Mutating a nanobody against a TetR family protein

The target is a TetR family bacterial regulatory protein from Lachnospiraceae.

Target sequence: MSGFTKEIIAKTFTELLDEKPMSKITVKDIVERCGVNRNTFYYHFKDIPDVVEFILKKKWDEILEHPQDRASILECMEEMADLVRNNRKVMFNVYRSVKKDTFLFYMNEISNYIIMEYFRKNADQFDLDEGEIRILIQYYKCLFMGFLMEWLDNNLKSDFGEEMRQASRLFEKHPELHAVLNRSE

Starting nanobody, numbered sequentially along the chain: EVQLLESGGGLVQPGGSLRLSCAASGRTAFLLAMGWFRQAPGKGREFVATIYWYSGITYYGDSVKGRFTISRDNSKNTAYLQMNSLRAEDTAVYYCAARRPLTLSFDYPEKYDYWGQGTQVTVSS

In silico complex, binder last:
Amino acid sequence: MSGFTKEIIAKTFTELLDEKPMSKITVKDIVERCGVNRNTFYYHFKDIPDVVEFILKKKWDEILEHPQDRASILECMEEMADLVRNNRKVMFNVYRSVKKDTFLFYMNEISNYIIMEYFRKNADQFDLDEGEIRILIQYYKCLFMGFLMEWLDNNLKSDFGEEMRQASRLFEKHPELHAVLNRSE
Amino acid sequence: EVQLLESGGGLVQPGGSLRLSCAASGRTAFLLAMGWFRQAPGKGREFVATIYWYSGITYYGDSVKGRFTISRDNSKNTAYLQMNSLRAEDTAVYYCAARRPLTLSFDYPEKYDYWGQGTQVTVSS
């Protein structure tokens, strides 16, 4: 029963984002639209950022629950790109709001989480220490955020996922681009 | 799986400084954030500061802004809380906390998975 209420609140918030910027959405707007009172909202969520967290985690959990053969971190990052692309209207509303710095914080931390969870689920396949794993998480997070920021600056007109895939194929075909400094024994 | 060990507490005069340390061990690559909470006698845990481990972004409670600085050393898996211009109301047990699960709300104690044992900070004139 409480799970349905959280989803109704989250769905209502998403609908309101189609109509106006995040900065103009209040708890009052949400509760009036979906027919709950303020006490019901605050029973489930501290504030509107907590609603955003619920929405993002729910979408992430849906990705995790799909039966997929994820052969590489690149495939995981392509799925993250598709998630962003499939929610572009909501993303534009948040990005264009006075909360751009807040949006960048959310995307940065979500990207960290998704990449971290890929490595956590697959860590036993690698002979890597904690420091090496930390470097890889940072590397892929920065890569994803770099592509994301260019895509947002270009008004979502490029094929973000295809550009990432093309880059990966280039490095697979030309491993020497990474290994120039590793030509010793 | 993750253990946290605080150090650096003690007795200090008003206006003085202390530096708290929190060393993390175990599966530390999968932590999203580390932070500090404090608990004065008869009160709940109050948010002090957090640092997001990979981005380095920091947040502070209103009562400590401008006086406290949180930082990290990734090579030592350690977070630091530099506490300057200490006041009597800063007297509390300070707890290090860390989290793995995704959360965008950083100032609630229930959002943290791992806790240290606490270290006492006493500011007395």

All structures and outcomes here are computed, so every statement about binding is a prediction rather than a measurement.

Step 1. Problem: The parent, meaning the best design so far, receives I57V in CDR2 and L102M in CDR3. Ile57 rests on target Phe105, and Leu102 on target Ile110 and Tyr113. How does the variant compare? Solution: It ranks higher and becomes the parent. Val57 keeps its contact, while Met102 adds target Trp60 and Glu109, although binder Trp53 leaves target Arg134. Methionine's longer reach may explain the gain, but neither mutation is tested alone.

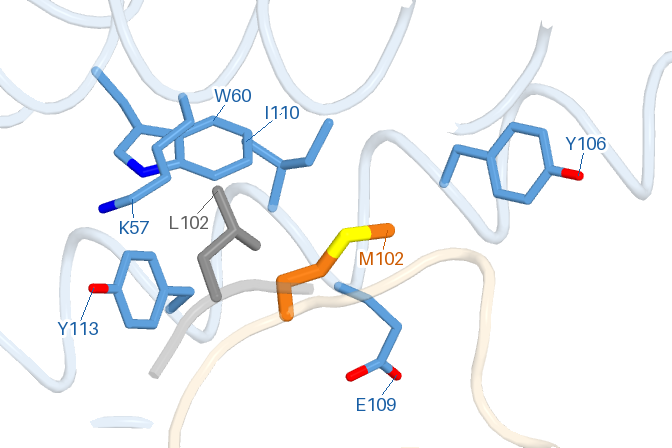
L102M near target Trp60, Glu109, Ile110 and Tyr113, with the old side chain gray, the new one orange and target residues blue. Only one of the repeated predictions is pictured each time, with dashes for its possible hydrogen bonds; the text follows the consensus of the predictions, so the two can differ.

Step 2. Problem: Ala29 in CDR1 touches target Ile133 and Glu130, hydrogen-bonding to the latter through the backbone. Pro101 in CDR3 grazes target Tyr113. What do A29D and P101I do? Solution: The variant ranks far lower, with no reliable placement on the target. Aspartate may be repelled by Glu130, though P101I could also contribute.

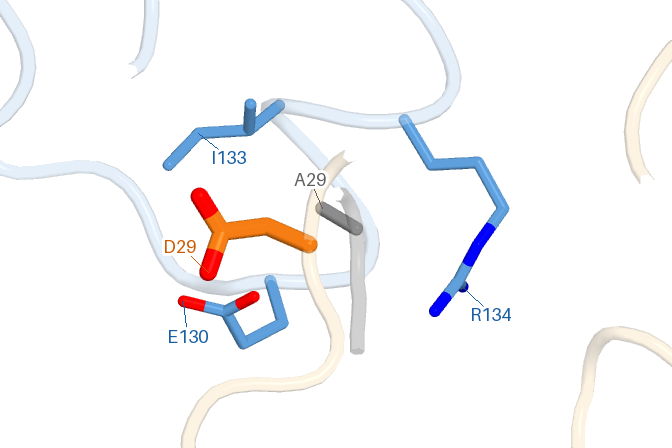
A29D, overlaid on the parent's pose, near target Glu130, Ile133 and Arg134.

Step 3. Problem: In CDR1, Phe30 lies against target Met116, Phe119, Arg120 and Ile133, while Leu32 only brushes target Glu109, Asn112 and Met116. What follows from F30A and L32I? Solution: The design is a far poorer predicted binder, and its position is uncertain. Removing the ring probably leaves a largely hydrophobic patch unfilled.

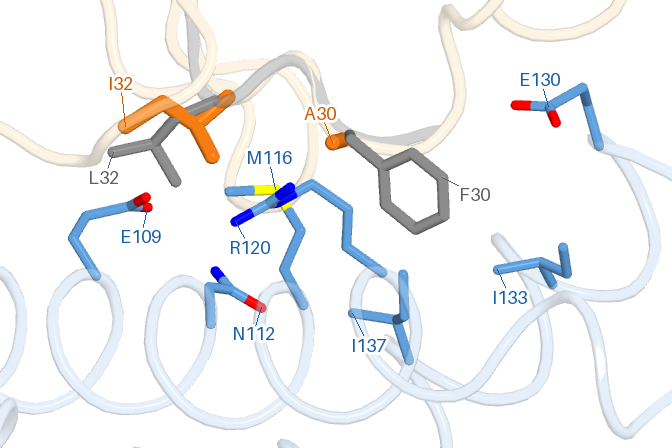
F30A and L32I, overlaid on the parent's pose, near target Asn112, Met116, Arg120 and Ile133.

Step 4. Problem: A29T alters the alanine beside target Glu130 and Ile133. What is the effect? Solution: The modelled interface deteriorates. Thr29 and binder Thr28 gain hydrogen bonds to Glu130, but binder Arg27 loses its salt bridge there, and binder Met102 leaves target Glu109. The larger side chain may disturb its neighbors more than the new bonds repay.

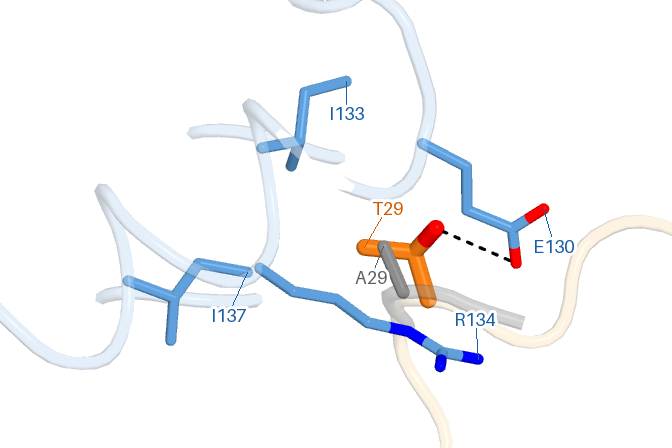
A29T near target Glu130, Ile133 and Arg134.

Step 5. Problem: Arg27 in CDR1 forms a salt bridge with target Glu130. Leu104 in CDR3 touches target Pro49 and Tyr106, with a backbone hydrogen bond to target Glu53. How do R27K and L104F fare? Solution: The pair is superior by the score and carries forward. Lys27 hardly reaches Glu130, but Phe104 adds packing against target Val52 and Glu53, and binder Lys111 forms a salt bridge with Glu53. The broader ring plausibly outweighs the lost contacts, which include binder Phe30 with target Met116.

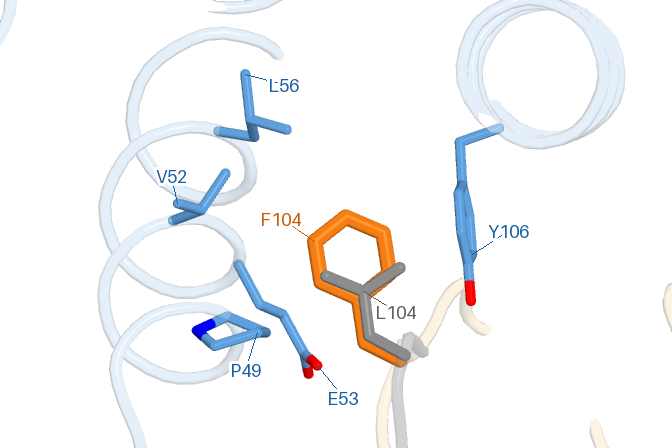
L104F near target Pro49, Val52, Glu53 and Tyr106.

Step 6. Problem: In CDR1, Thr28 hydrogen-bonds to target Arg134 and, through the backbone, to target Glu130. Leu32 touches target Met116. What happens with T28E and L32P? Solution: The variant ranks much lower and has no dependable pose. Glutamate brings negative charge near Glu130, and proline restricts the loop backbone; either could be responsible.

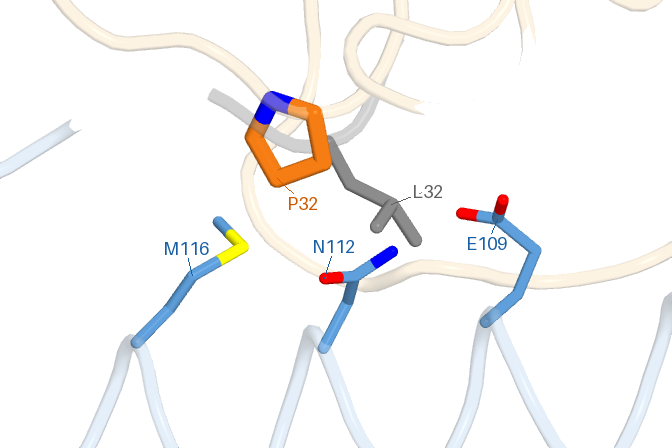
L32P, overlaid on the parent's pose, near target Glu109, Asn112 and Met116.

Step 7. Problem: Met102 touches target Trp60, Tyr106, Glu109, Ile110 and Tyr113, while Phe104 covers target Pro49, Val52, Glu53 and Tyr106. What do M102I and F104L do to CDR3? Solution: They are expected to reduce affinity greatly. Ile102 misses Trp60 and Tyr106, Leu104 misses Pro49 and Val52, and binder Lys111 loses its salt bridge. These branched side chains seem too short to cover the same surface.

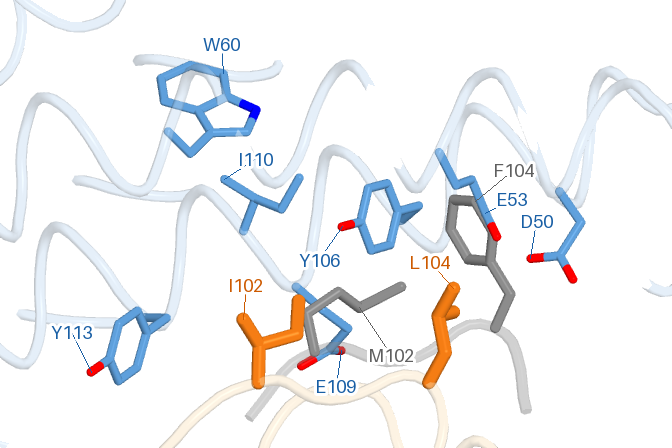
M102I and F104L near target Glu53, Trp60, Tyr106 and Ile110.

Step 8. Problem: Phe30 sits against target Phe119, Arg120, Ile133 and Ile137, and Phe104 against the target's Pro49 to Tyr106 patch. How does F30W with F104T rank? Solution: It ranks far lower, and its binding arrangement is unresolved. Tryptophan may be too bulky for its site, or threonine too small and polar for the other.

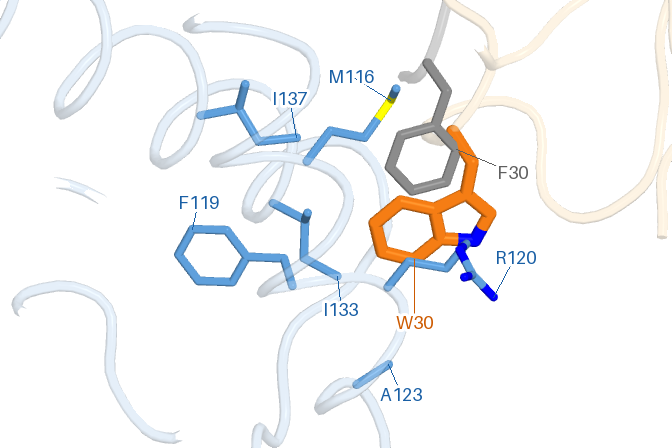
F30W near target Met116, Phe119, Arg120, Ile133 and Ile137.

Step 9. Problem: Arg100 in CDR3 pairs with target Glu117 but lies close to the like-charged target Arg120. Met102 spans the target surface around Trp60, Ile110 and Tyr113. What comes of R100E and M102F? Solution: The ranking is essentially unchanged, so the parent stays. Glu100 pairs with Arg120 instead, Phe102 misses Trp60, and binder Phe30 regains target Met116. Binder Asp107 loses a salt bridge with target Lys46. Gains and losses may cancel.

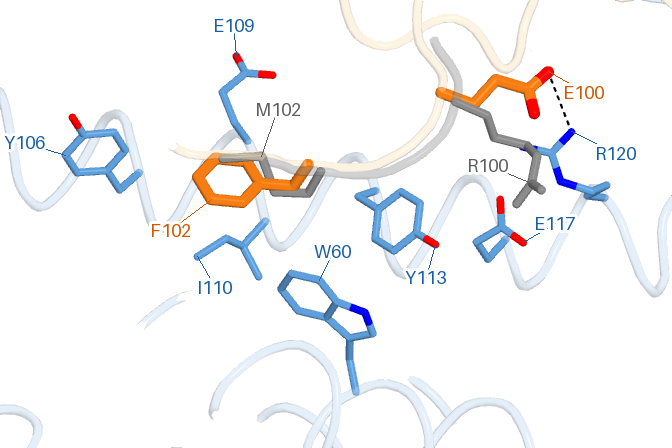
R100E and M102F near target Trp60, Tyr113, Glu117 and Arg120.

Step 10. Problem: Phe30 contacts target Phe119, Arg120, Ile133 and Ile137, and Tyr54 in CDR2 contacts target Arg134 and Ile137. What is predicted for F30V and Y54E? Solution: The variant is far inferior by the score, with no trustworthy pose. Both rings near Ile137 are gone, which probably removes too much nonpolar contact.

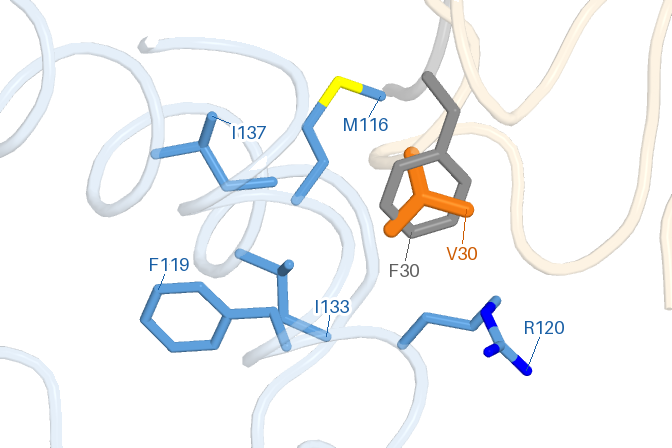
F30V near target Met116, Phe119, Ile133 and Ile137.

Step 11. Problem: Tyr52 in CDR2 rests on target Phe105 and Glu109, and Phe104 on target Pro49, Val52, Glu53 and Tyr106. How do Y52R and F104E compare? Solution: They give a much poorer predicted binder that cannot be placed with confidence. Both put charge against partly hydrophobic surfaces, and Glu104 would also face the acidic Glu53.

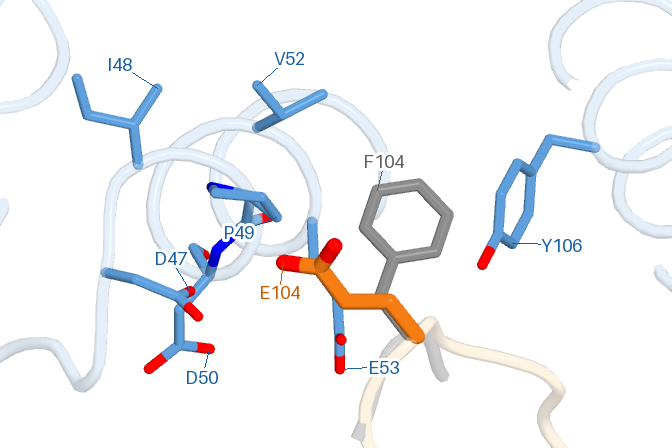
F104E, overlaid on the parent's pose, near target Pro49, Asp50, Glu53 and Tyr106.

Step 12. Problem: Pro101 in CDR3 makes only slight contact with target Tyr113. What does P101E do? Solution: The modelled interface improves, and this design becomes the parent. Glu101 forms a salt bridge with target Lys57 and packs against Tyr113, while binder Phe30 regains target Met116. This single mutation earns the credit, probably by supplying a complementary charge where proline offered little.

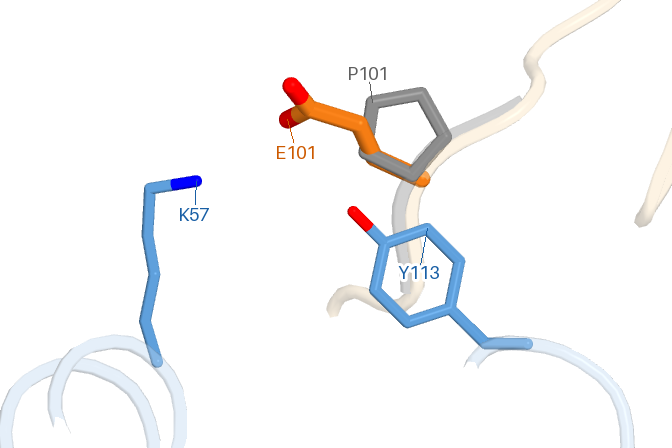
P101E near target Lys57 and Tyr113.

Step 13. Problem: In CDR2, Tyr54 touches target Arg134 and Ile137, and Ser55 hydrogen-bonds to target Glu109. What results from Y54D and S55R? Solution: The variant ranks about level, and the parent is retained. Asp54 hydrogen-bonds to target Asn108 and pairs with target Lys141, but sits near the like-charged Glu109. Arg55 rests on Asn108, and binder Tyr59 leaves target Phe105. The new contacts apparently only offset those lost.

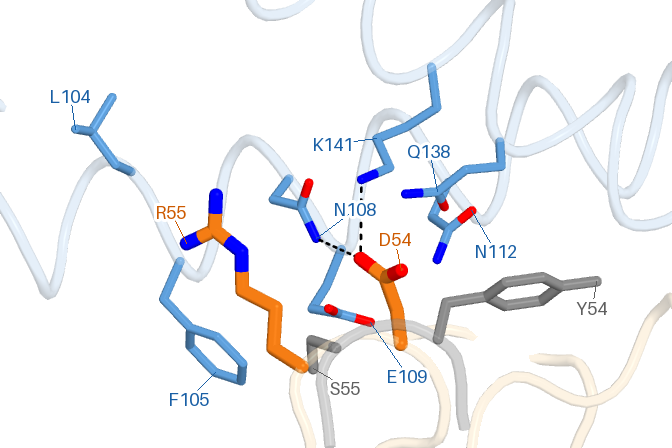
Y54D and S55R near target Phe105, Asn108, Glu109 and Lys141.

Step 14. Problem: Phe30 touches target Met116, Phe119, Arg120, Ile133 and Ile137. Phe104 touches target Pro49, Val52, Glu53 and Tyr106. What about F30L and F104N? Solution: The modelled interface deteriorates sharply. Leu30 keeps only Met116 and Arg120, and Asn104 only Pro49, with a hydrogen bond to its backbone. Binder Met102 and Thr103 also lose contacts. Smaller side chains seem to leave both patches poorly covered.

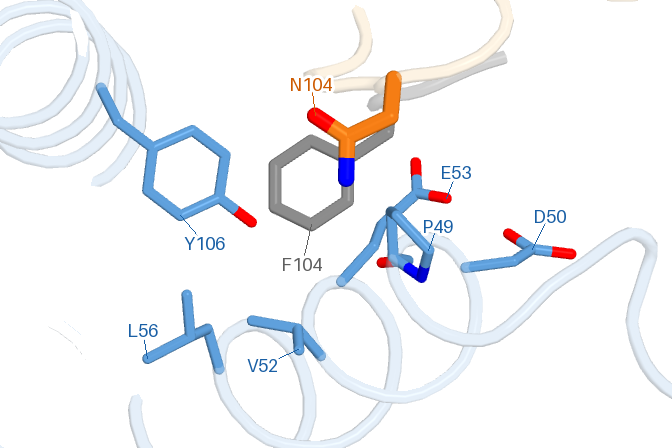
F104N near target Pro49, Val52, Glu53 and Tyr106.

Step 15. Problem: Gly26 in CDR1 skims target Glu130, and Phe30 occupies the patch from target Met116 to Ile137. What do G26D and F30Y bring? Solution: The design ranks lower. Asp26 sits near the like-charged Glu130, and Tyr30 loses Met116 and Ile137, although binder Lys27 gains a backbone hydrogen bond to Glu130. Charge repulsion, an ill-fitting hydroxyl or both may be responsible.

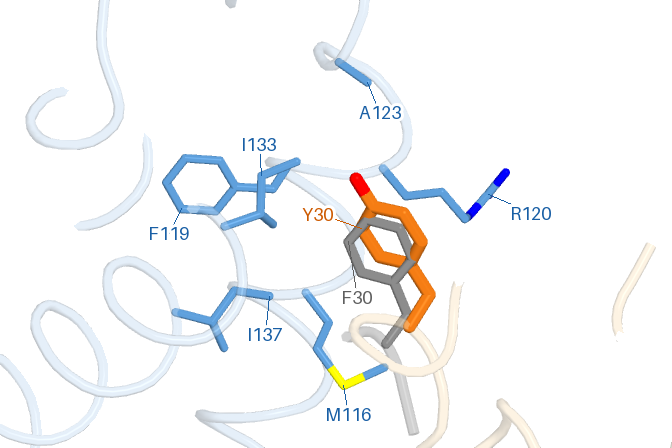
F30Y near target Met116, Phe119, Ile133 and Ile137.

Step 16. Problem: In CDR3, Met102 contacts target Trp60, Tyr106, Glu109, Ile110 and Tyr113, while Ser105 scarcely reaches target Lys46 and Glu53. How do M102F and S105Y fare? Solution: They are expected to enhance affinity and are kept. Phe102 retains those contacts except Tyr113. Tyr105 packs against target Lys46, Pro49, Asp50 and Glu53, hydrogen-bonding to target Asp47 and the Asp50 backbone. This added surface is the likely benefit, although S105Y is never tested alone.

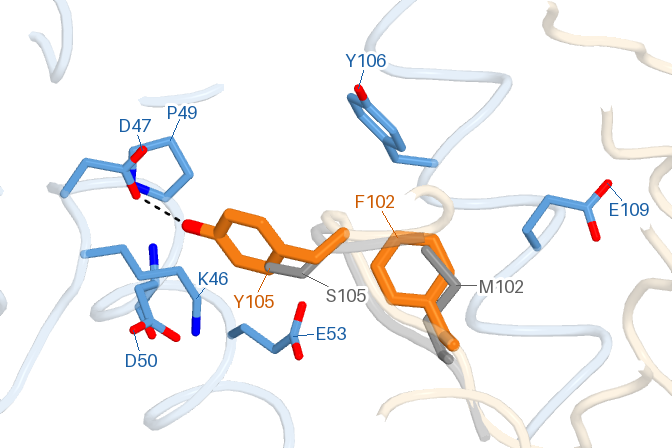
M102F and S105Y near target Lys46, Asp47, Pro49, Asp50, Glu53 and Tyr106.

The best design overall comes from step 16 and carries R27K, I57V, P101E, L102F, L104F and S105Y. It ranks far higher than the starting nanobody, and its interface is predicted with confidence.

Final sequence: EVQLLESGGGLVQPGGSLRLSCAASGKTAFLLAMGWFRQAPGKGREFVATIYWYSGVTYYGDSVKGRFTISRDNSKNTAYLQMNSLRAEDTAVYYCAARREFTFYFDYPEKYDYWGQGTQVTVSS

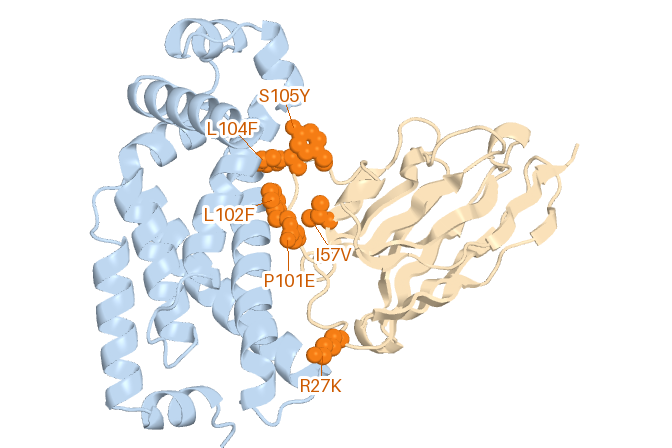
The final complex, with the target pale blue, the binder pale orange and side chains that differ from the start shown as orange spheres.

For this target, the predictions favor phenylalanine at binder position 30, against target Met116, Phe119, Ile133 and Ile137, and at position 104, against target Pro49, Val52 and Tyr106. Every variant replacing either ranks lower, though each also carries another mutation. Binder position 102 suits methionine or phenylalanine reaching toward target Trp60, position 101 a glutamate facing target Lys57, and position 105 a tyrosine that both packs and hydrogen-bonds near target Asp47 and Asp50.

The best design also keeps binder Thr28 and a small Ala29 beside target Glu130, and binder Tyr52 on target Phe105. Binder positions 54, 55 and 100 appear more tolerant of change. The predictions disfavor acidic residues near target Glu130, shrinking or enlarging binder Phe30, and small or polar replacements for binder Phe104.